# Design review of a minibinder against an Actinomycetota endonuclease

The target was an endonuclease from Actinomycetota, possibly a single domain of it.

Target sequence: MEATIQAKVMSGIKTYLERRGFEILEEGWAHGSDSVDFIARDDEDESTLVFISCGITGNTGDGFPEDRLDRDSLERLAVAYLAEHTEEADFMIRFDYVNMLVIGESKALLRHHRNALCAF

Starting binder sequence: HLSYSEQISITFREMVRYFKQGDDLNERRARRRLMRLKRLRKIARGEKAPPREPGIYHASLIDIDTGEPIQ

A model of the two together, with the target as the first chain:
Amino acid sequence: MEATIQAKVMSGIKTYLERRGFEILEEGWAHGSDSVDFIARDDEDESTLVFISCGITGNTGDGFPEDRLDRDSLERLAVAYLAEHTEEADFMIRFDYVNMLVIGESKALLRHHRNALCAF
Amino acid sequence: HLSYSEQISITFREMVRYFKQGDDLNERRARRRLMRLKRLRKIARGEKAPPREPGIYHASLIDIDTGEPIQ
Repeated sequence: MEATIQAKVMSGIKTYLERRGFEILEEGWAHGSDSVDFIARDDEDESTLVFISCGITGNTGDGFPEDRLDRDSLERLAVAYLAEHTEEADFMIRFDYVNMLVIGESKALLRHHRNALCAF
Repeated sequence: HLSYSEQISITFREMVRYFKQGDDLNERRARRRLMRLKRLRKIARGEKAPPREPGIYHASLIDIDTGEPIQ
């Protein structure tokens, strides 16, 4: 059974993040009804935690994933994570968004939006 | 005379307490103060504070099957 396009996109984003030097700490981390696709240490500042939401843009006709980011949910999630990982309580927090625009069957335009929520 | 690190430690504990109590207003206030203190400490140490504005960090064409960039 072939991987779904979503699974391929998520795998591609993970590869991108690792190649850019991000240290991935969690994949699909959830607390209650809140979740995020990746939690990582920043590539340039390892004392910054980055909460990364991912989206796929294609020929669906629905709104853009950026319009669907839930700031309150992501902020609650970040606090929950810090409460459970007090060794990282001193870290800066940032929220990023990585979008894949799928082009045909095998290519995508990856766009990494830094600080997409301007939460802090 | 509290250092930024001491103020950060105190404010973090307050934020977690309000979060566990479900006190959304005070949790948000503590969280904003905490991030401001962390930013001030970073600046005081001569470190580059992260930009506050959103921006595109990277854009590239990738092969979905391998996750590798396409030149």

All structures and binding outcomes here were predicted computationally, and none was measured.

## The binder's strand and the loop before it

The first candidate modified the binder through Y57K, and its predicted affinity held steady. In the parent, the best design so far, loop residue Y57 hydrogen-bonded to target R20 and D43, lay against R20, H112 and R114, and paired its backbone with H112. Lysine traded all this for contact with target H113, which suggested that the tyrosine was dispensable. The starting design remained the parent.

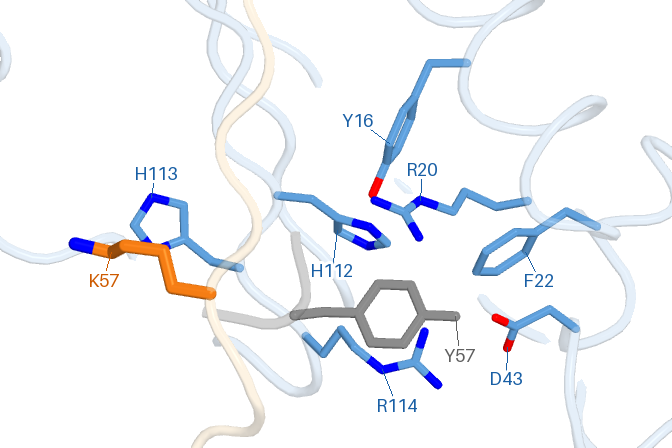
Binder Y57K near target R20, D43, H112 and H113, with the old side chain gray, the new one orange and target residues blue. Throughout, dashed lines are the polar contacts of just the one model drawn; the discussion ignores those that don't recur across predictions.

The computed effect of A59L on binding was neutral. On the binder's strand, alanine had only grazed target L110 and R111, whereas leucine rested against L109 and R111. Other contacts shifted, and binder M35 lost touch with target I93. The added bulk brought no net benefit and was not kept.

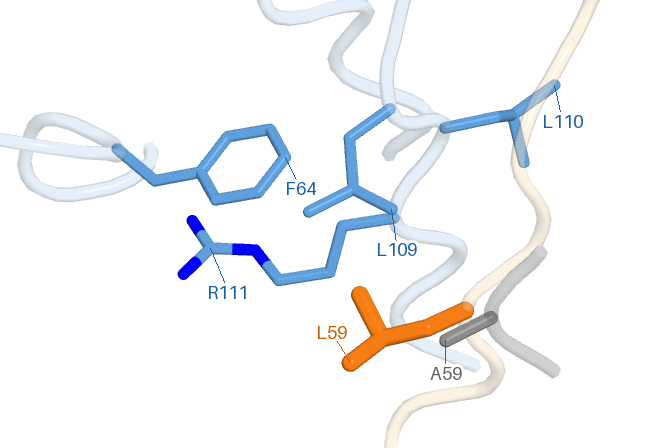
Binder A59L beside target L109, L110 and R111.

## The first helix and the loops flanking the strand

With F19L and P54M together, the binder was expected to bind far less avidly. F19, in its first helix, had nestled against target H31, V79 and A80, while loop residue P54 touched target C118. The candidate could not be placed reliably on the target, so its contacts were unknown and neither mutation could be blamed alone. Both were dropped.

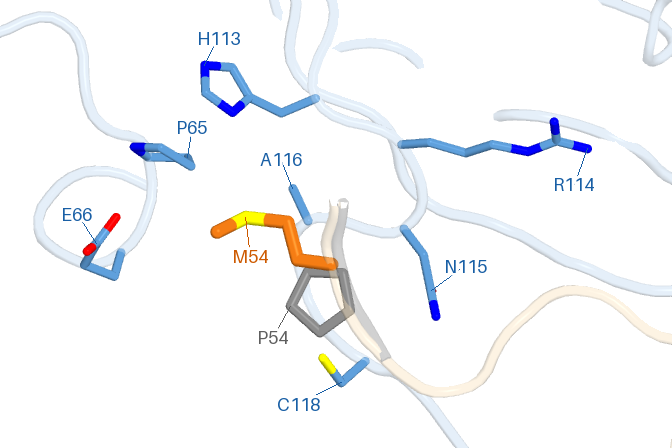
Binder P54M with target H113, R114, N115 and C118.

With M15F in place, the target was engaged far more weakly than by the parent, according to the prediction. Binder M15 had reached from the first helix to V79 on a target helix. No dependable bound arrangement emerged for phenylalanine, perhaps because a rigid ring could not fit where flexible methionine did. Methionine stayed.

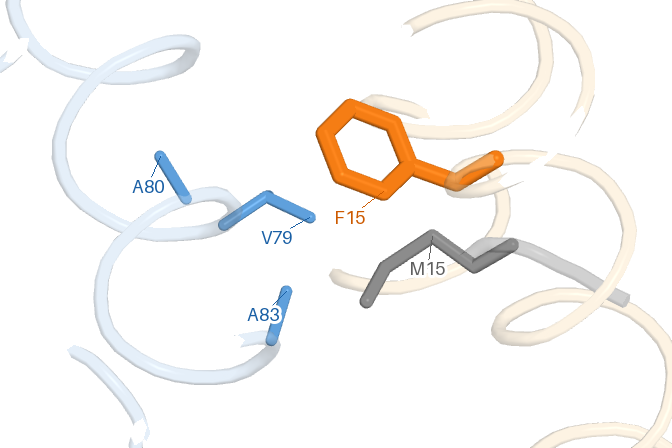
Binder M15F opposite target V79, A80 and A83.

The Y57L candidate, set against the parent, was a stronger predicted binder. Leucine gave up the hydrogen bond to target D43 and contact with R114, but kept the packing against R20 and H112 and the backbone pairing with H112. Its own backbone also hydrogen-bonded to target R20, while binder P69 drew away from target R19. A compact nonpolar side chain may have suited this loop better than tyrosine or lysine. This candidate became the parent.

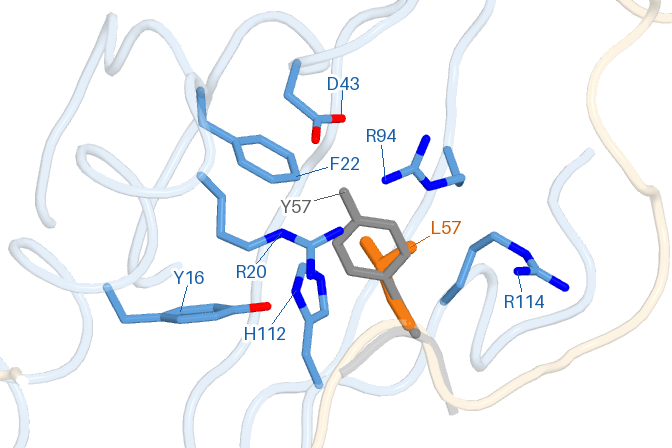
Binder Y57L among target R20, D43, H112 and R114.

For P69W, modelled affinity was similar to the parent's. Proline, in the binder's terminal loop, had scarcely reached target R19, whereas tryptophan covered both Y16 and R19. Binder L57 meanwhile lost its packing against target R20, possibly offsetting the gain. The mutation was not retained.

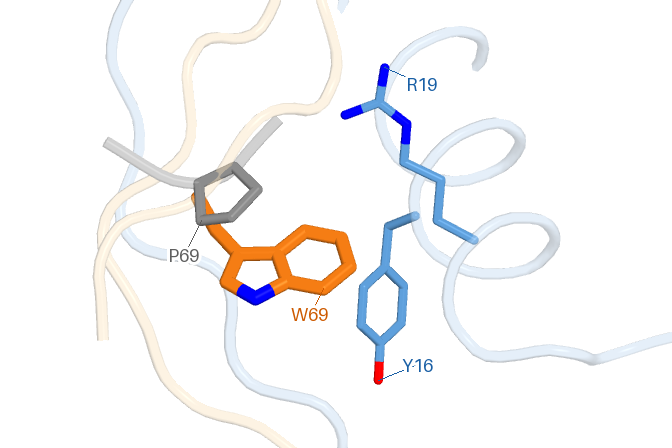
Binder P69W next to target Y16 and R19.

When the binder was modified through F19I, its predicted affinity fell steeply. The phenylalanine had lain over target V79 and A80, and isoleucine yielded no trustworthy complex. Together with the earlier candidate containing F19L, this suggested that a shorter aliphatic side chain could not replace the ring's reach and flat face. F19 was kept.

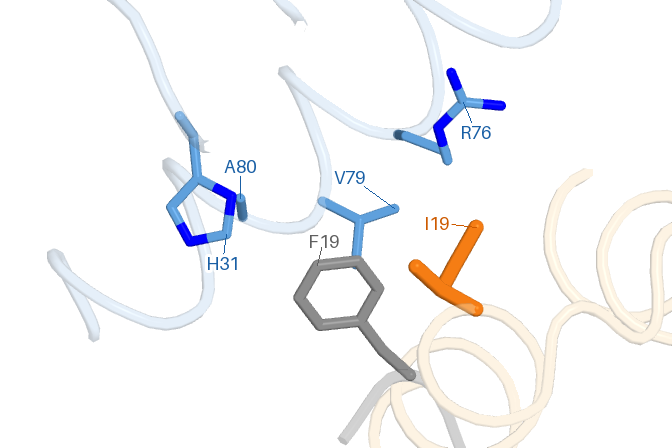
Binder F19I facing target H31, R76, V79 and A80.

The joint effect of I56P and A59V on computed binding was favorable. Binder I56 had leaned on target H113, while proline only skimmed H112 and R114, and neighboring binder L57 now met target R111 and H113. Valine gained a contact with target L109 that alanine lacked. The backbone hydrogen bond to target N115 moved from binder R52 to E53, binder L57 lost its bond to target R20, and binder M35 left target I93.

Proline may have stiffened the loop, and beta-branched valine generally favors strands more than alanine or leucine does. Neither mutation was tested alone, so the credit went to the pair, and both entered the parent.

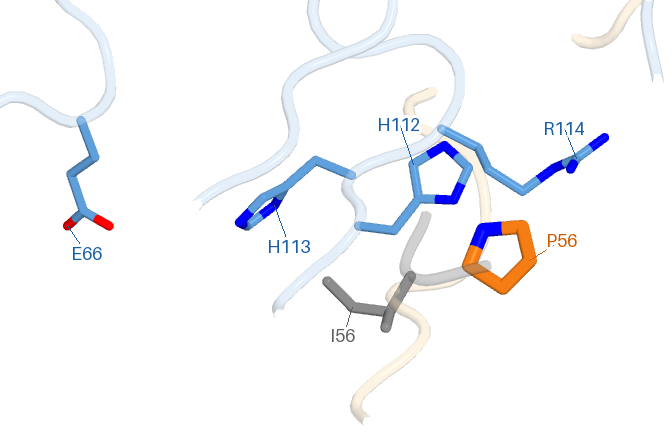
Binder I56P alongside target H112, H113 and R114.

## Both helices and the ends of the strand

With R32V and D63Y, the binder was expected to hold the target much as before. Position 32, in its second helix, made no lasting contact as either residue. On the binder's strand, D63 had only brushed target S106, whereas tyrosine lay along K107. Binder L61, I62 and I64 also gained packing with target L109, A108 and V9, respectively. The contacts did not explain the lack of improvement, and neither mutation was kept.

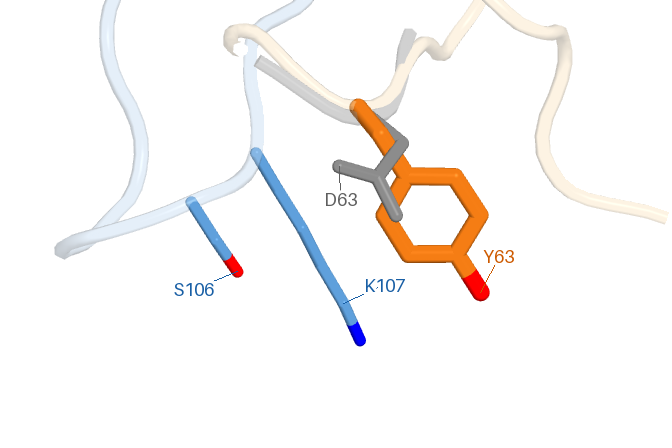
Binder D63Y beside target S106 and K107.

With F19Y in place, predicted engagement of the target was poorer than the parent's. Tyrosine still covered target V79 and A80 and added A83, but a hydrogen bond replaced the packing against H31. That bond may not have repaid the cost of partly burying a hydroxyl in this parent. The candidate was set aside.

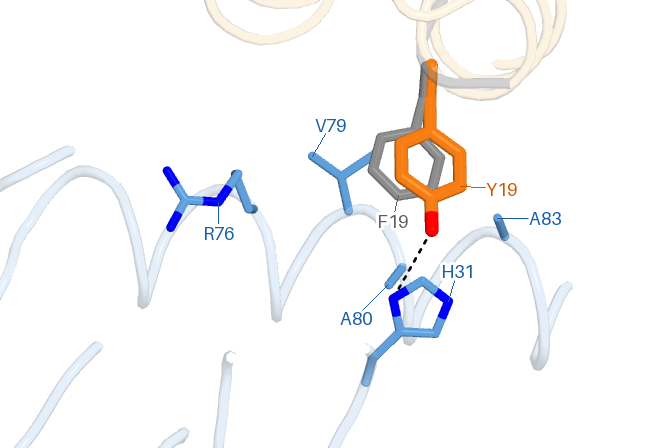
Binder F19Y near target H31, V79, A80 and A83.

Compared with the parent, the I64G candidate was computed to be a weaker binder. Just beyond the binder's strand, I64 had filled a pocket formed by target I5, K8, V102, S106, K107 and A108. Glycine preserved only the backbone hydrogen bond with S106, so the emptied pocket and a more flexible backbone were likely causes. Isoleucine stayed.

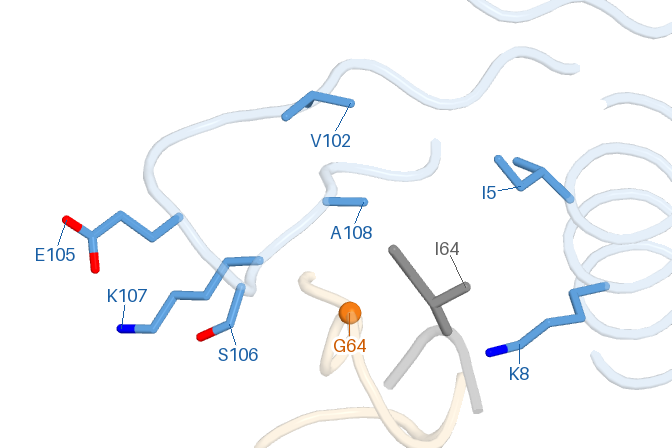
Binder I64G surrounded by target I5, K8, V102, S106, K107 and A108.

For H58I, predicted affinity was about level with the parent's. Binder H58, at the start of the strand, had touched target Y16 and R20 and hydrogen-bonded to R20. Isoleucine lost that bond and sat against R20 and R114, with the backbone pairing to target H112 intact. The histidine's own hydrogen bond thus seemed replaceable, and the parent was unchanged.

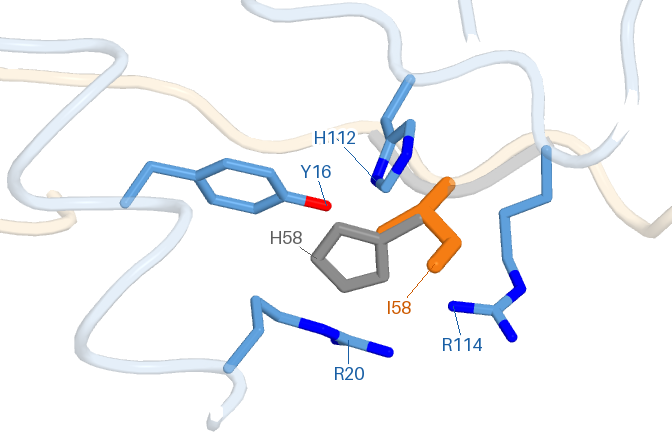
Binder H58I with target Y16, R20, H112 and R114.

Modifying the same position through H58R left modelled affinity steady. Arginine formed salt bridges with target D43 and E44 but also pressed against positively charged R20 and R114, so attraction and repulsion may have cancelled. The backbone bond to target H112 again survived. The mutation was not carried forward.

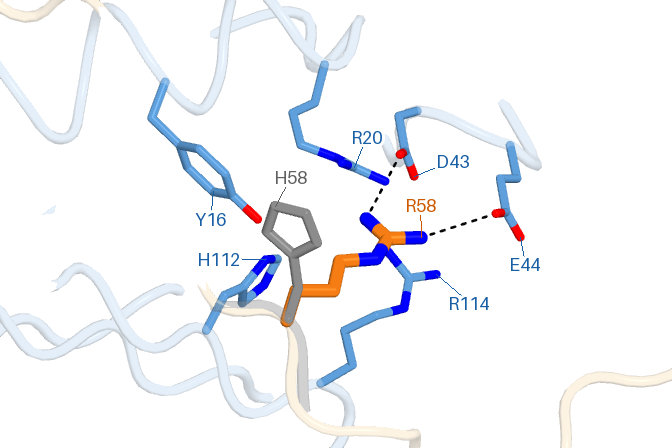
Binder H58R among target R20, D43, E44 and R114.

The predicted effect of R31F on binding was favorable. In the binder's second helix, arginine had lain against target E75 and formed a salt bridge with it. Phenylalanine gave up the bridge but still touched E75, and it reached target A78, V79, L82, I93 and F120. Binder M15, F19 and E27 also gained contacts with target L82, A83 and V79, respectively. Covering this hydrophobic patch was probably worth more than the charge pair. This candidate became the parent.

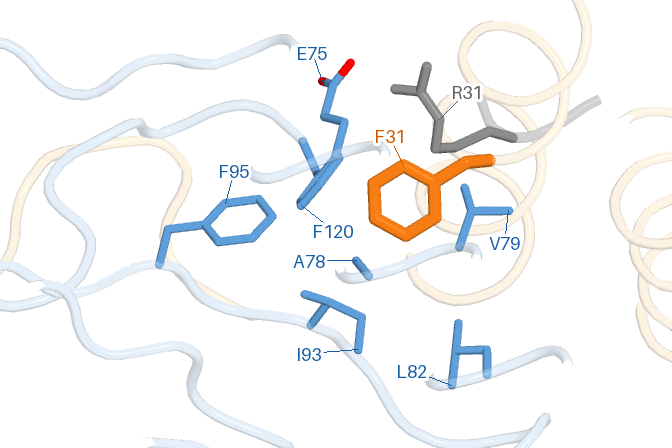
Binder R31F amid target E75, A78, V79, L82, I93 and F120.

With F19Y and I62L, the binder was expected to bind about as avidly as its parent. Tyrosine retained the phenylalanine's packing against target H31, V79, A80 and A83 and added hydrogen bonds to H31 and E84. On the strand, leucine matched isoleucine's contacts with target M100 and L110 and its backbone bond to A108. The earlier cost of F19Y was not apparent, but both I62L and the presence of R31F distinguished this candidate, leaving the cause unresolved. Neither F19Y nor I62L was adopted.

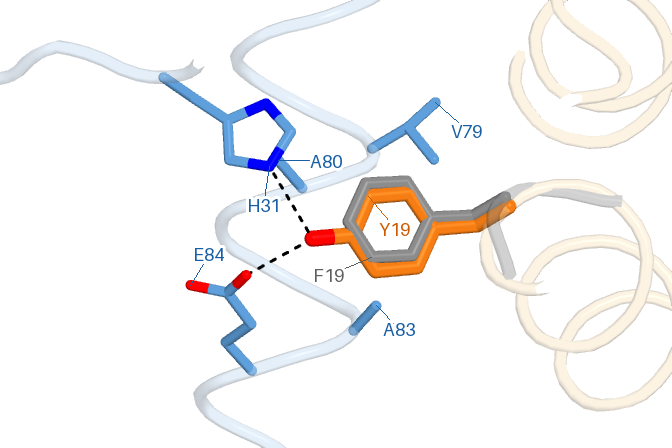
Binder F19Y with target H31, V79, A80, A83 and E84.

With I64L in place, the modelled binder engaged the target about as well as the parent did. Leucine lost target I5 and V102, gained V9, and kept K8, S106, K107 and A108, along with the backbone bond to S106. Given the glycine result, the pocket appeared to need nonpolar bulk while tolerating a change of shape. I64 remained.

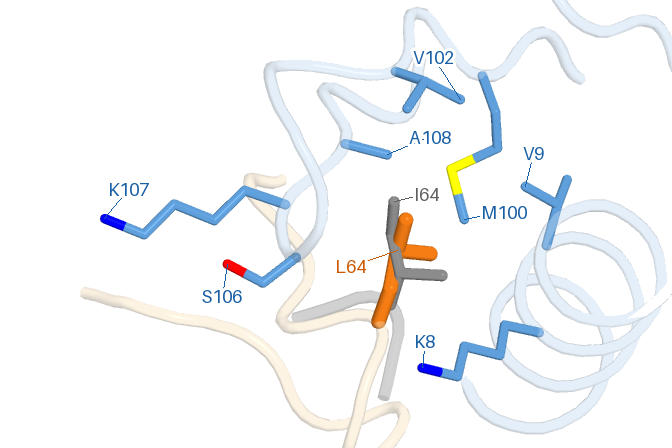
Binder I64L beside target K8, V9, S106, K107 and A108.

The H58W candidate, set against the parent, was an equivalent binder in the prediction. Tryptophan lost histidine's hydrogen bond to target R20 but extended its packing from R20 to H112 and R114. Every residue tried here kept the backbone pairing with target H112, which plausibly mattered more than the side chain. Histidine was retained.

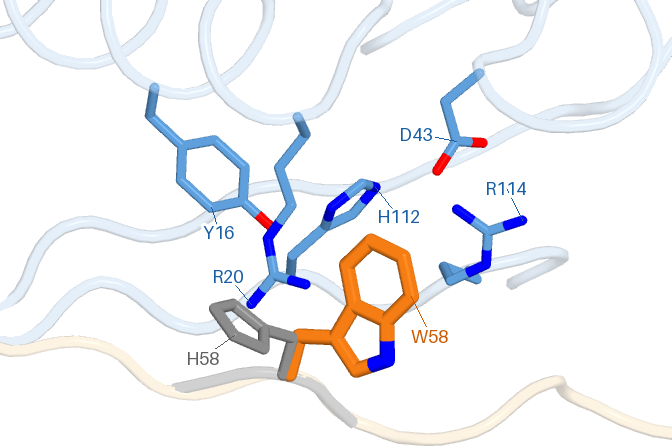
Binder H58W near target R20, H112 and R114.

## The whole interface

The best design was the R31F candidate, which also carried I56P, Y57L and A59V. It was predicted to bind far better than the starting design, and its interface was modelled with confidence.

Final binder sequence: HLSYSEQISITFREMVRYFKQGDDLNERRAFRRLMRLKRLRKIARGEKAPPREPGPLHVSLIDIDTGEPIQ

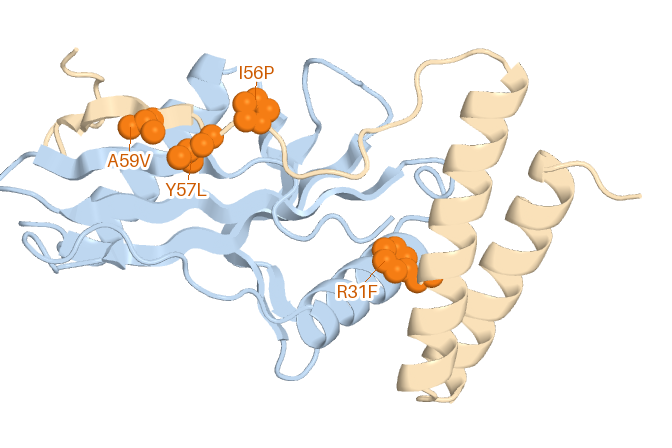
The final complex, with the target pale blue, the binder pale orange and the side chains changed by R31F, I56P, Y57L and A59V as orange spheres.

The predictions favored a binder whose helices covered the nonpolar surface around target V79, L82 and I93. That meant methionine over phenylalanine at binder position 15, an aromatic ring at 19, most dependably phenylalanine, and phenylalanine over arginine at 31. Salt bridges from binder R28, R32 and R41 to the target's acidic D72, E75 and D90 bordered this surface, though their value was not isolated.

The predictions also favored a binder strand paired through its backbone with target A108, L110 and H112. It fared best with leucine at binder position 57 and with proline at 56 and valine at 59 together. Isoleucine at 62 covered target M100 and L110, and either isoleucine or leucine served at 64, while position 58 accepted very different side chains.

The changes to avoid, on these predictions, were phenylalanine at binder position 15, an aliphatic residue at 19 and glycine at 64. Larger side chains such as leucine at 59, tyrosine at 63 or tryptophan at 69 added contacts without improving their candidates' computed binding.